# Side-chain replacements in an antibody Fv modelled against an immunity 53 family protein

A surface that mixes carboxylates, amides and aromatic rings poses a problem for a binder: it must cover the rings while supplying partners for polar groups that lose their water. The site studied here, on an immunity 53 family protein from Chitinophagaceae, is such a surface, formed from loops and helices. All structures and effects come from computation, and none was measured experimentally.

Target sequence: MISWIEQWFFENCDGYWEHENSISIQTSDNPGWIVEIDLSNTQLQDLSIPYSVIEISDRDWIGYSVVNKKFTGVGDIFKLEKIIELFKTLVDKYTGFQ

Starting Fv: VH: DVQLQESGPSLVKPSQTLSLTCSVTGDSITYGKWSWIRKFPGNRLEYMGFVAYGDITVYNPSLKSRISITRDTSKNQYYLDLNSVTTEDTATYYCANNALEYWGQGTLVTVSA VL: DIVLTQSPATLSVTPGNSVSLSCRASQSVVERLHWYQQKSHESPRLLIKYASELMSGIPSRFSGSGSGTDFTLSINSVETEDFGMYFCQQSFTQILTFGGGTKLEIK

Computed backbone of the complex, before any changes:
């Protein structure tokens, strides 16, 4: 997953985009993870997905949204890679990105 | 201030390899994507490809069997090699940064017997 | 490949008049569309990045608009130094592409 998101970011770089668009990974107070990916001027720019979460327990949950040109993924402490994988699934589903 | 400058021969015979150098000052070529573009007679521009961090290359599919873009970060230079040239490769060749904001002056390369 | 179609191919104008140049993409490039001027014997000069962002040092008579597939470069009150070739270029894909150009010439 890490090499995949590196490649995705690299393929979007054009000398300007990478200076205005970021990927952030932060811990949350739940505890858990928050992953934010700017989608402005990407193939996903016009995608809109309301927030949803799958919660099996207080320690087993994952959620995401695509709103205002931003992917937001959230999950418990063991979901960081799963959040990035979820983003890859959206890219694969809604673009021709290889 | 970023400056790019092309250098190399102005005349190349058919079937030979066209080799050009881009010398960069004012920025390091270690990061980012560094491009070659050519302009044909009749004002058509063609993006040829880039070399980037980690020696990653991406080439225009129309050229992929003939083109090689390489770099030497210790000299802050990058290079174009175009194999098996024909008269249709006669063009002005430019190097440019990733944003295509800074361009070299361009060098006319004529392919003629 | 994303094809950029510029129109008209040639535009004859009397200095002082205003003009608009068109660039149409074969598929959406969002706002990753840039405009260049190239005068005889010179390198291309970036005028506008990202459809509408005027580059530093470019006269305010130049402006750009559009998103997706349809883009326009406008020049208010054309001056004699504005004559030359104009190209659009997209950076949505790794293989960059250019339009065929519009030649702006004196009427």
């Amino acid at each position: 997953m890490i090499s995949w998101i590196e490649q995705w970011f690299f393929e979007n770089c054009d000398g300007y985009w990478e200076h205005e668009n970021s990927i952030s990974i932060q811990t949350s107070d739940n505890p858990g993870w928050i992953v934010e990916i700017d989608l402005s001027n990407t193939q996903l720019q016009d995608l809109s997905i309301p927030y949803s979460v799958i919660e099996i327990s207080d320690r087993d949950w994952i959620g995401y949204s695509v709103v205002n040109k931003k992917f937001t993924g959230v999950g418990d402490i063991f979901k960081l890679e799963k959040i990035i994988e979820l983003f890859k699934t959206l890219v694969d589903k809604y673009t021709g990105f290889q | 201030d970023v400056q790019l400058q092309e250098s190399g021969p102005s005349l190349v015979k058919p079937s030979q390899t066209l080799s050009l150098t881009c010398s960069v000052t004012g920025d390091s070529i270690t990061y980012g994507k560094w491009s070659w573009i050519r302009k044909f007679p009749g004002n058509r521009l063609e993006y040829m490809g880039f070399v980037a961090y980690g020696d990653i290359t991406v080439y225009n599919p129309s050229l992929k069997s003939r083109i090689s873009i390489t770099r030497d970060t210790s000299k802050n230079q990058y290079y174009l090699d175009l194999n098996s040239v024909t008269t249709e490769d006669t063009a002005t060749y430019y190097c440019a940064n990733n944003a295509l904001e800074y361009w070299g002056q361009g060098t006319l390369v004529t392919v003629s017997a | 490949d994303i094809v950029l179609t510029q129109s008209p191919a040639t535009l004859s104008v009397t200095p002082g008049n205003s003009v608009s140049l068109s660039c149409r993409a074969s598929q959406s490039v969002v706002e990753r569309l840039h405009w260049y001027q190239q005068k005889s014997h010179e390198s291309p000069r970036l005028l506008i990045k990202y459809a509408s962002e005027l580059m530093s040092g470019i006269p305010s008579r130049f402006s750009g608009s559009g998103s997706g597939t349809d883009f326009t470069l406008s020049i208010n009150s054309v001056e004699t130094e504005d004559f030359g070739m104009y190209f659009c270029q997209q950076s949505f894909t790794q293989i960059l592409t250019f339009g065929g150009g519009t030649k702006l010439e004196i009427k």

Binder residues carry the prefix H: (heavy chain) or L: (light chain), target residues carry none, and numbering is sequential along each chain. Each design is made from, and compared with, the best one so far, called the template.

## 1. L:Tyr50Leu

With L:Tyr50Leu in CDR-L2, predicted binding is weaker. The tyrosine hydrogen-bonds to Asp14 and lies against Tyr16 and Asn41, whereas leucine retains only Tyr16. Losing a donor to the carboxylate probably contributes, and the bond from H:Glu101 to Tyr16 also disappears.

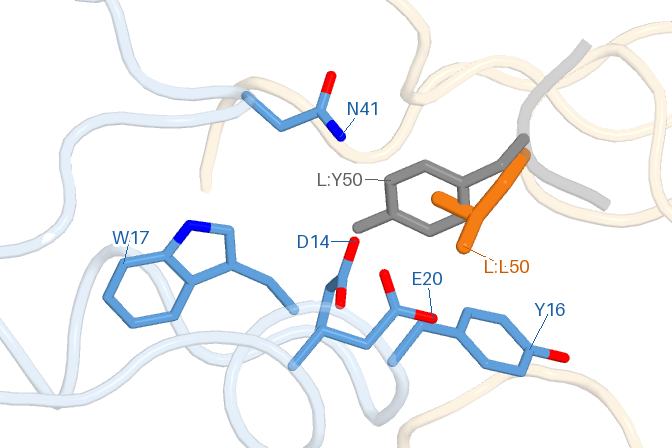
L:Tyr50Leu near Asp14, Tyr16 and Asn41, with the old side chain gray, the new one orange and target residues blue. The close-ups each come from a single predicted structure, whose polar contacts are dashed; only those that persist from model to model count as bonds in the text.

## 2. H:Glu101Lys and L:Phe92Leu

Combining H:Glu101Lys in CDR-H3 with L:Phe92Leu in CDR-L3 has a positive predicted effect. The glutamate hydrogen-bonds to Tyr16, which lysine only grazes. The phenylalanine covers Thr42 and Gln43, and leucine keeps Gln43. These contacts do not explain the gain, though added positive charge may suit an acidic site. Neither replacement can be credited alone, and both enter the template.

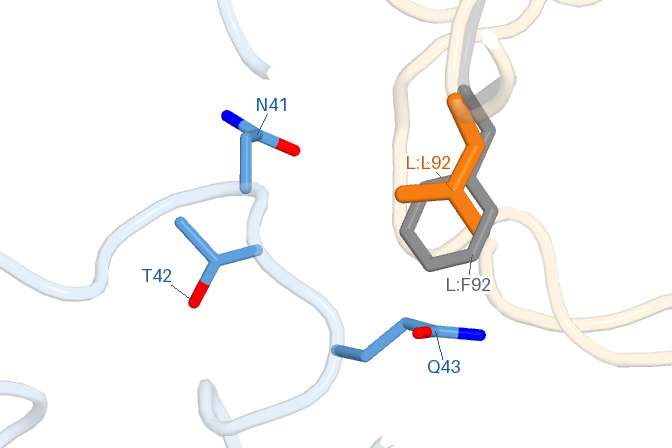
L:Phe92Leu beside Asn41, Thr42 and Gln43.

## 3. H:Phe50Tyr

Computed binding goes down with H:Phe50Tyr. The phenylalanine rests against helical Phe10, as do H:Ala52 and H:Ile56, but tyrosine hardly reaches it. The added hydroxyl may displace the ring from this nonpolar cluster.

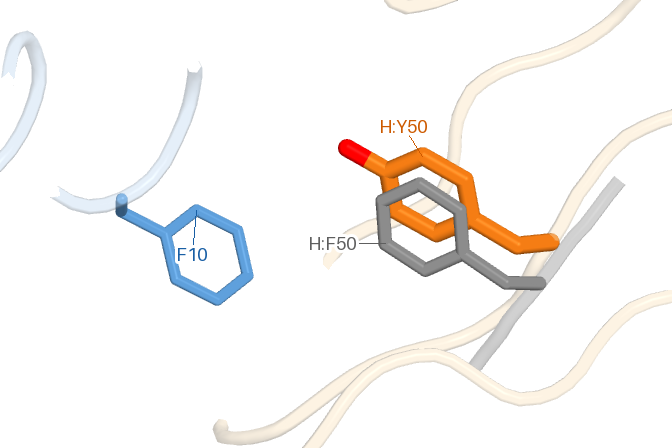
H:Phe50Tyr next to Phe10.

## 4. H:Asn98Tyr

H:Asn98Tyr in CDR-H3 leaves predicted binding essentially unchanged. Asparagine touches Asp14 and Gly15, and tyrosine only Asp14. New light-chain contacts with Phe97 bring no net benefit, so the template keeps asparagine.

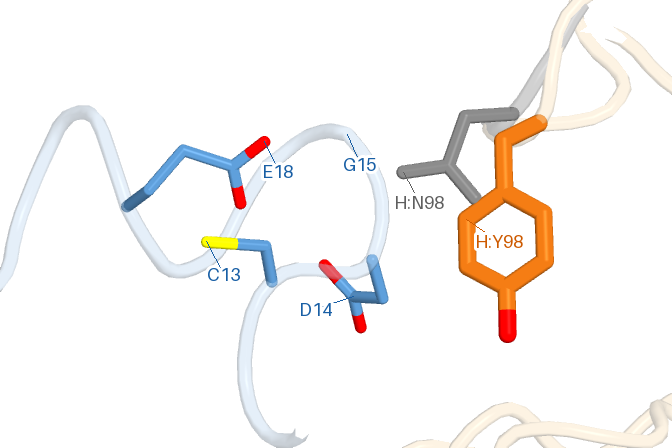
H:Asn98Tyr near Asp14 and Gly15.

## 5. L:Leu96Tyr

The design carrying L:Leu96Tyr in CDR-L3 is predicted to bind more tightly. Leucine makes no consistent contact with the target, while tyrosine reaches Asp14. The longer side chain probably fills space beside the aspartate, although no hydrogen bond is seen. It joins the template.

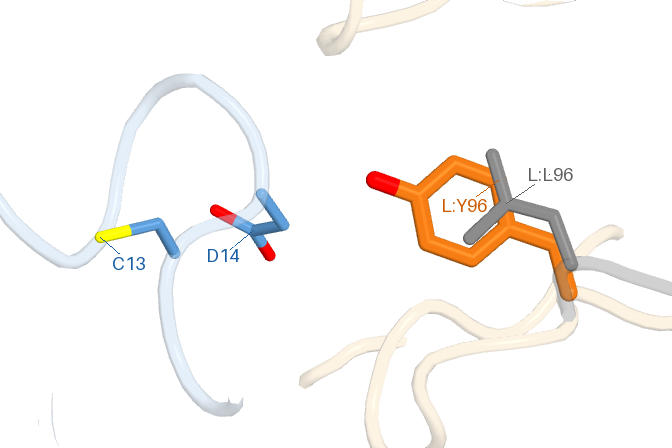
L:Leu96Tyr beside Cys13 and Asp14.

## 6. L:Glu31Asp

For L:Glu31Asp in CDR-L1, the predicted effect is strongly negative. The glutamate bonds to Asn41 through its backbone, whereas aspartate bonds through its side chain. Meanwhile, L:Arg32 stops packing against Asn41, and L:Tyr96 loses Asp14. A carboxylate held closer to the main chain may pull the loop out of position.

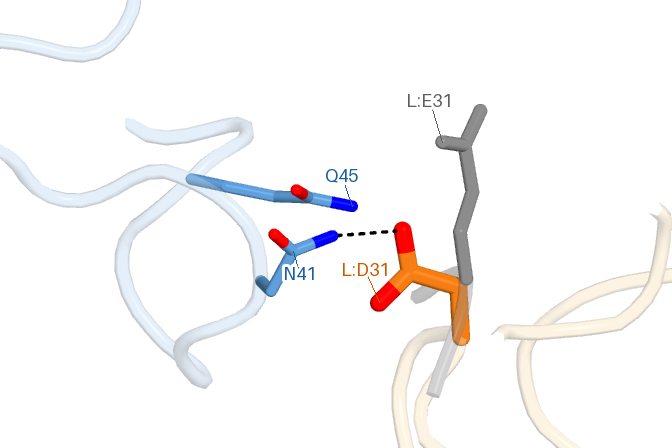
L:Glu31Asp near Asn41 and Gln45.

## 7. L:Tyr50Arg

L:Tyr50Arg is about level with the template by the score. Arginine gives up the tyrosine's contacts with Asp14 and Asn41, keeps Tyr16 and forms a salt bridge with Glu20. That ion pair, unavailable to leucine, plausibly offsets the lost hydrogen bond. Tyrosine is retained.

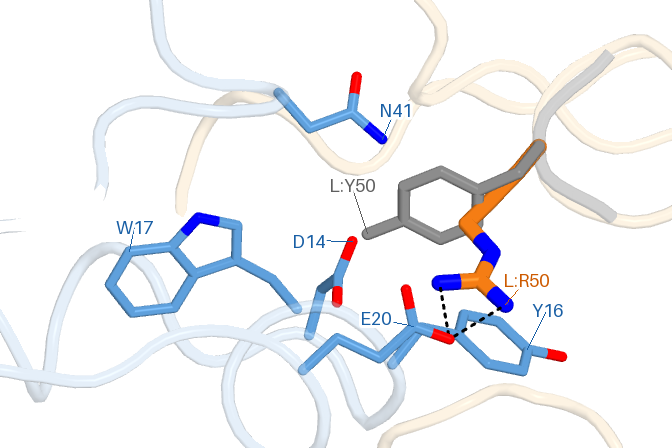
L:Tyr50Arg among Asp14, Tyr16, Glu20 and Asn41.

## 8. L:Arg32Ile and L:Lys49Trp

With L:Arg32Ile in CDR-L1 and L:Lys49Trp in the framework, predicted binding is far weaker. In the template, the arginine forms a salt bridge with Asp14, hydrogen-bonds to Asn12 and to the backbone of Asn12 and Asn41, and lies against Trp17. The lysine touches Tyr16. The variant cannot be placed reliably on the target. Isoleucine cannot supply the arginine's polar bonds, but the tryptophan may share responsibility.

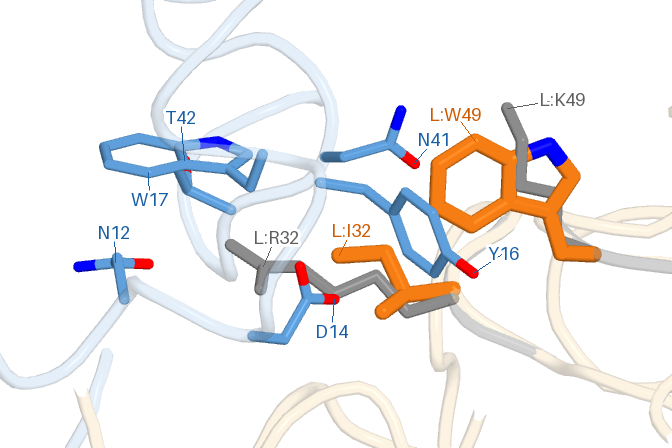
L:Arg32Ile and L:Lys49Trp laid onto the template's pose, near Asn12, Asp14, Tyr16 and Asn41.

## 9. L:Glu31Gly

Computed binding goes up with L:Glu31Gly. The backbone bond to Asn41 survives, L:Val30 gains Thr42, L:Leu46 gains Tyr16, and L:Leu92 trades Thr42 for Phe97. Together with the aspartate result, this suggests that the position works through its main chain and that an acidic side chain is a burden. Glycine is carried forward.

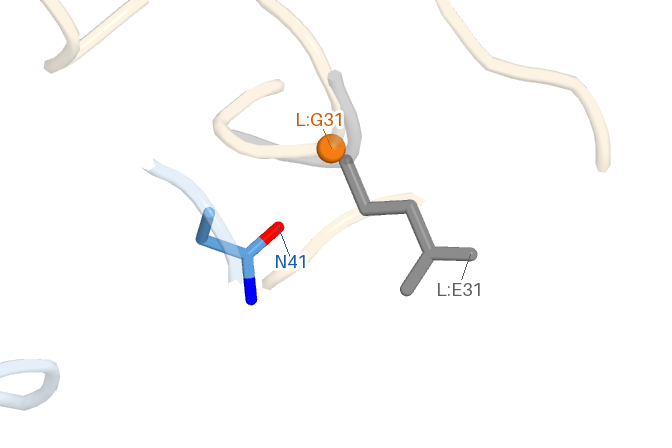
L:Glu31Gly beside Asn41.

## 10. L:Val30Ile and L:Arg32Ile

The pair L:Val30Ile and L:Arg32Ile is far inferior by the score. L:Ile30 keeps Gln45 but exchanges the valine's Asn41 and Thr42 contacts for Gln43. L:Ile32 merely touches Asn41, without any of the arginine's polar bonds, and L:Gly31 loses its backbone bond. The missing arginine is the likelier cause, although the replacements are not separated.

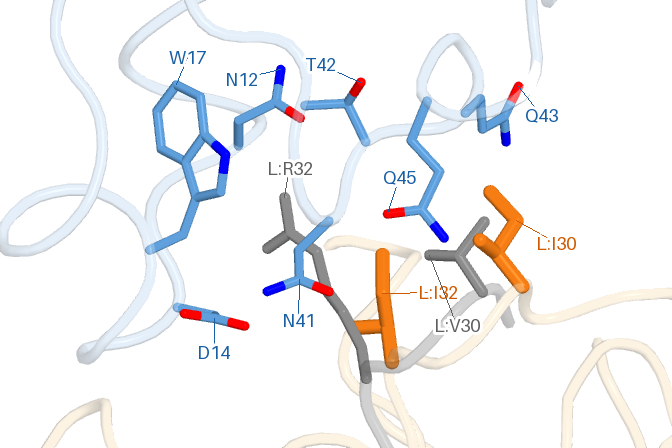
L:Val30Ile and L:Arg32Ile near Asp14, Asn41, Gln43 and Gln45.

## 11. H:Ala99Trp and L:Arg32Val

A design with H:Ala99Trp and L:Arg32Val is predicted to bind much more weakly, and no dependable binding geometry emerges. The alanine in CDR-H3 sits against Gly15 and Tyr16, where an indole may not fit. Since valine also lacks the arginine's charge and donors, the tryptophan's own effect is unknown.

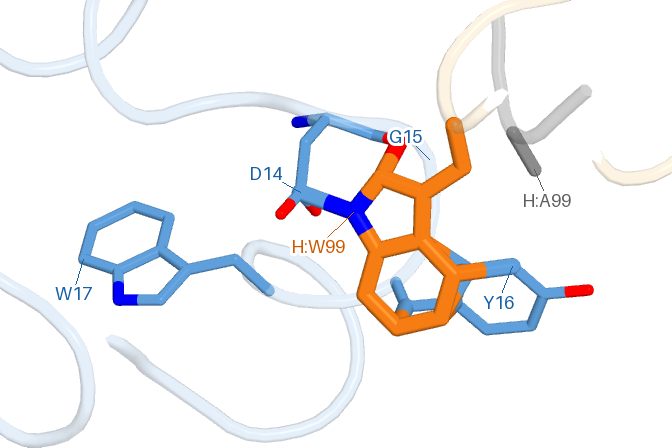
H:Ala99Trp near Asp14, Gly15 and Tyr16.

## 12. L:Arg32Gln

L:Arg32Gln alone has a large negative predicted effect and leaves the position of the Fv uncertain. Glutamine can donate hydrogen bonds, but it is shorter than arginine and neutral. Bridging Asn12, Asp14 and Asn41 apparently requires the reach and charge of the guanidinium group, which fits the isoleucine and valine results.

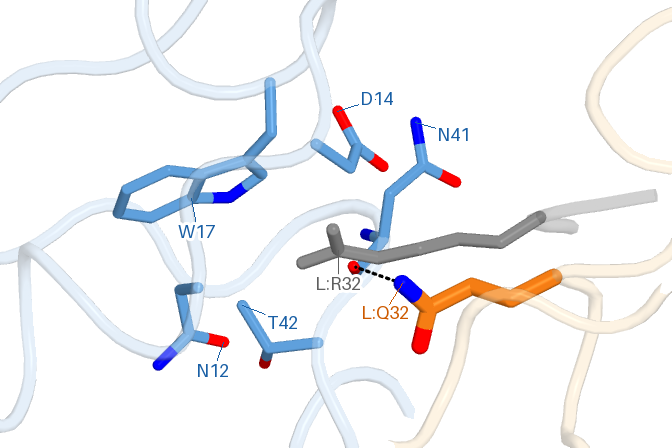
L:Arg32Gln among Asn12, Asp14, Trp17 and Asn41.

## 13. L:Tyr50His and L:Tyr96Leu

When L:Tyr50His accompanies L:Tyr96Leu, computed binding goes down. Histidine preserves the Asp14 hydrogen bond and the Tyr16 contact, but touches Trp17 instead of Asn41. The restored leucine loses contact with Asp14. This reversal of design 5 could account for the decline, so the histidine's contribution is unresolved.

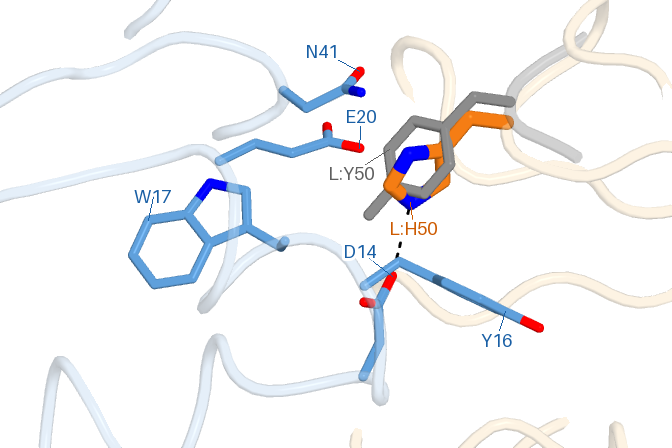
L:Tyr50His near Asp14, Tyr16, Trp17 and Asn41.

## 14. L:Ser91Asn

Predicted binding is weaker after L:Ser91Asn in CDR-L3. Both side chains hydrogen-bond to Asp14, but only serine also packs against it. H:Asn98 and H:Ala99 lose Gly15, suggesting that the larger amide holds this target loop away from the binder.

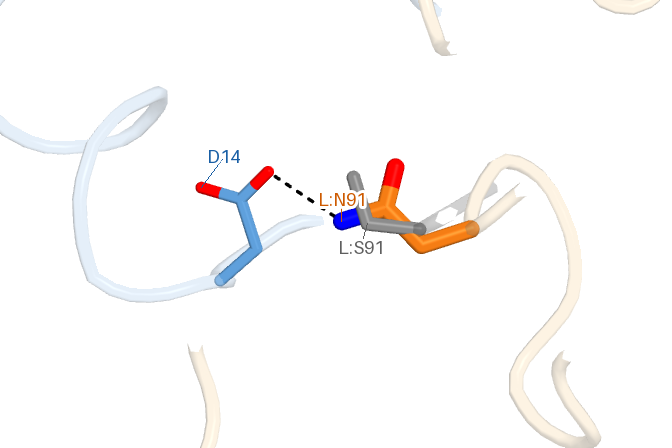
L:Ser91Asn next to Asp14.

## 15. L:Tyr50Trp

L:Tyr50Trp makes computed binding go down sharply. The indole keeps Tyr16 and Asn41 and adds Trp17, but the Asp14 hydrogen bond is lost. Unlike arginine, it offers no compensating salt bridge, and L:Glu53 lies close to the like-charged Glu20. Leucine shares these defects, so the larger penalty may reflect tryptophan's bulk.

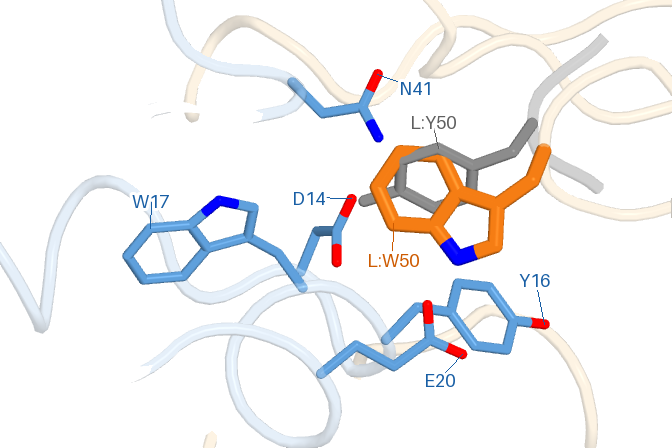
L:Tyr50Trp among Asp14, Tyr16, Trp17 and Glu20.

## What the predictions favor

The best is design 9, which combines H:Glu101Lys, L:Glu31Gly, L:Phe92Leu and L:Leu96Tyr. Its interface is modelled with confidence, and its predicted binding is much stronger than that of the starting Fv.

Final Fv: VH: DVQLQESGPSLVKPSQTLSLTCSVTGDSITYGKWSWIRKFPGNRLEYMGFVAYGDITVYNPSLKSRISITRDTSKNQYYLDLNSVTTEDTATYYCANNALKYWGQGTLVTVSA VL: DIVLTQSPATLSVTPGNSVSLSCRASQSVVGRLHWYQQKSHESPRLLIKYASELMSGIPSRFSGSGSGTDFTLSINSVETEDFGMYFCQQSLTQIYTFGGGTKLEIK

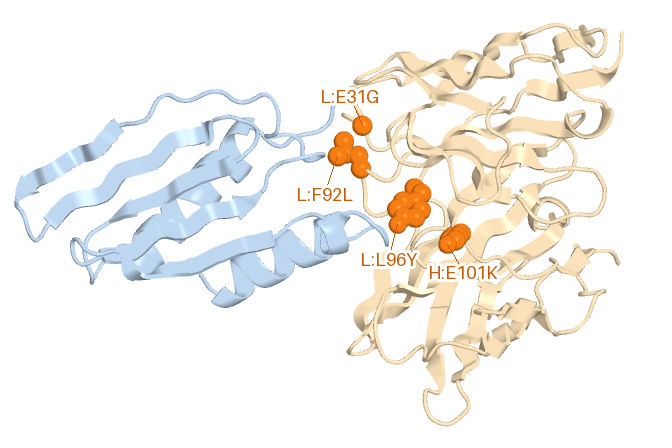
The final complex, with the target pale blue, the binder pale orange and side chains that differ from the start as orange spheres.

The predictions favor a binder organized around Asp14. L:Arg32 supplies a long cationic side chain that also bonds to Asn12 and Asn41. L:Tyr50 and the small L:Ser91 donate hydrogen bonds, and L:Tyr96 packs alongside. Arginine is a comparable alternative to L:Tyr50, apparently because it reaches Glu20.

Around this center, Asn41 is best met by the backbone of L:Gly31, and Phe10 by the nonpolar ring of H:Phe50. H:Lys33 bonds to the target backbone throughout the successive templates, though its importance is untested. H:Lys101 and L:Leu92 are supported only as a pair.

The predictions argue against replacing L:Arg32 with a shorter neutral residue, placing an acid at L:31, enlarging L:Ser91 to asparagine, adding a hydroxyl to H:Phe50, or exchanging L:Tyr50 for a side chain that engages neither Asp14 nor Glu20 through a polar bond.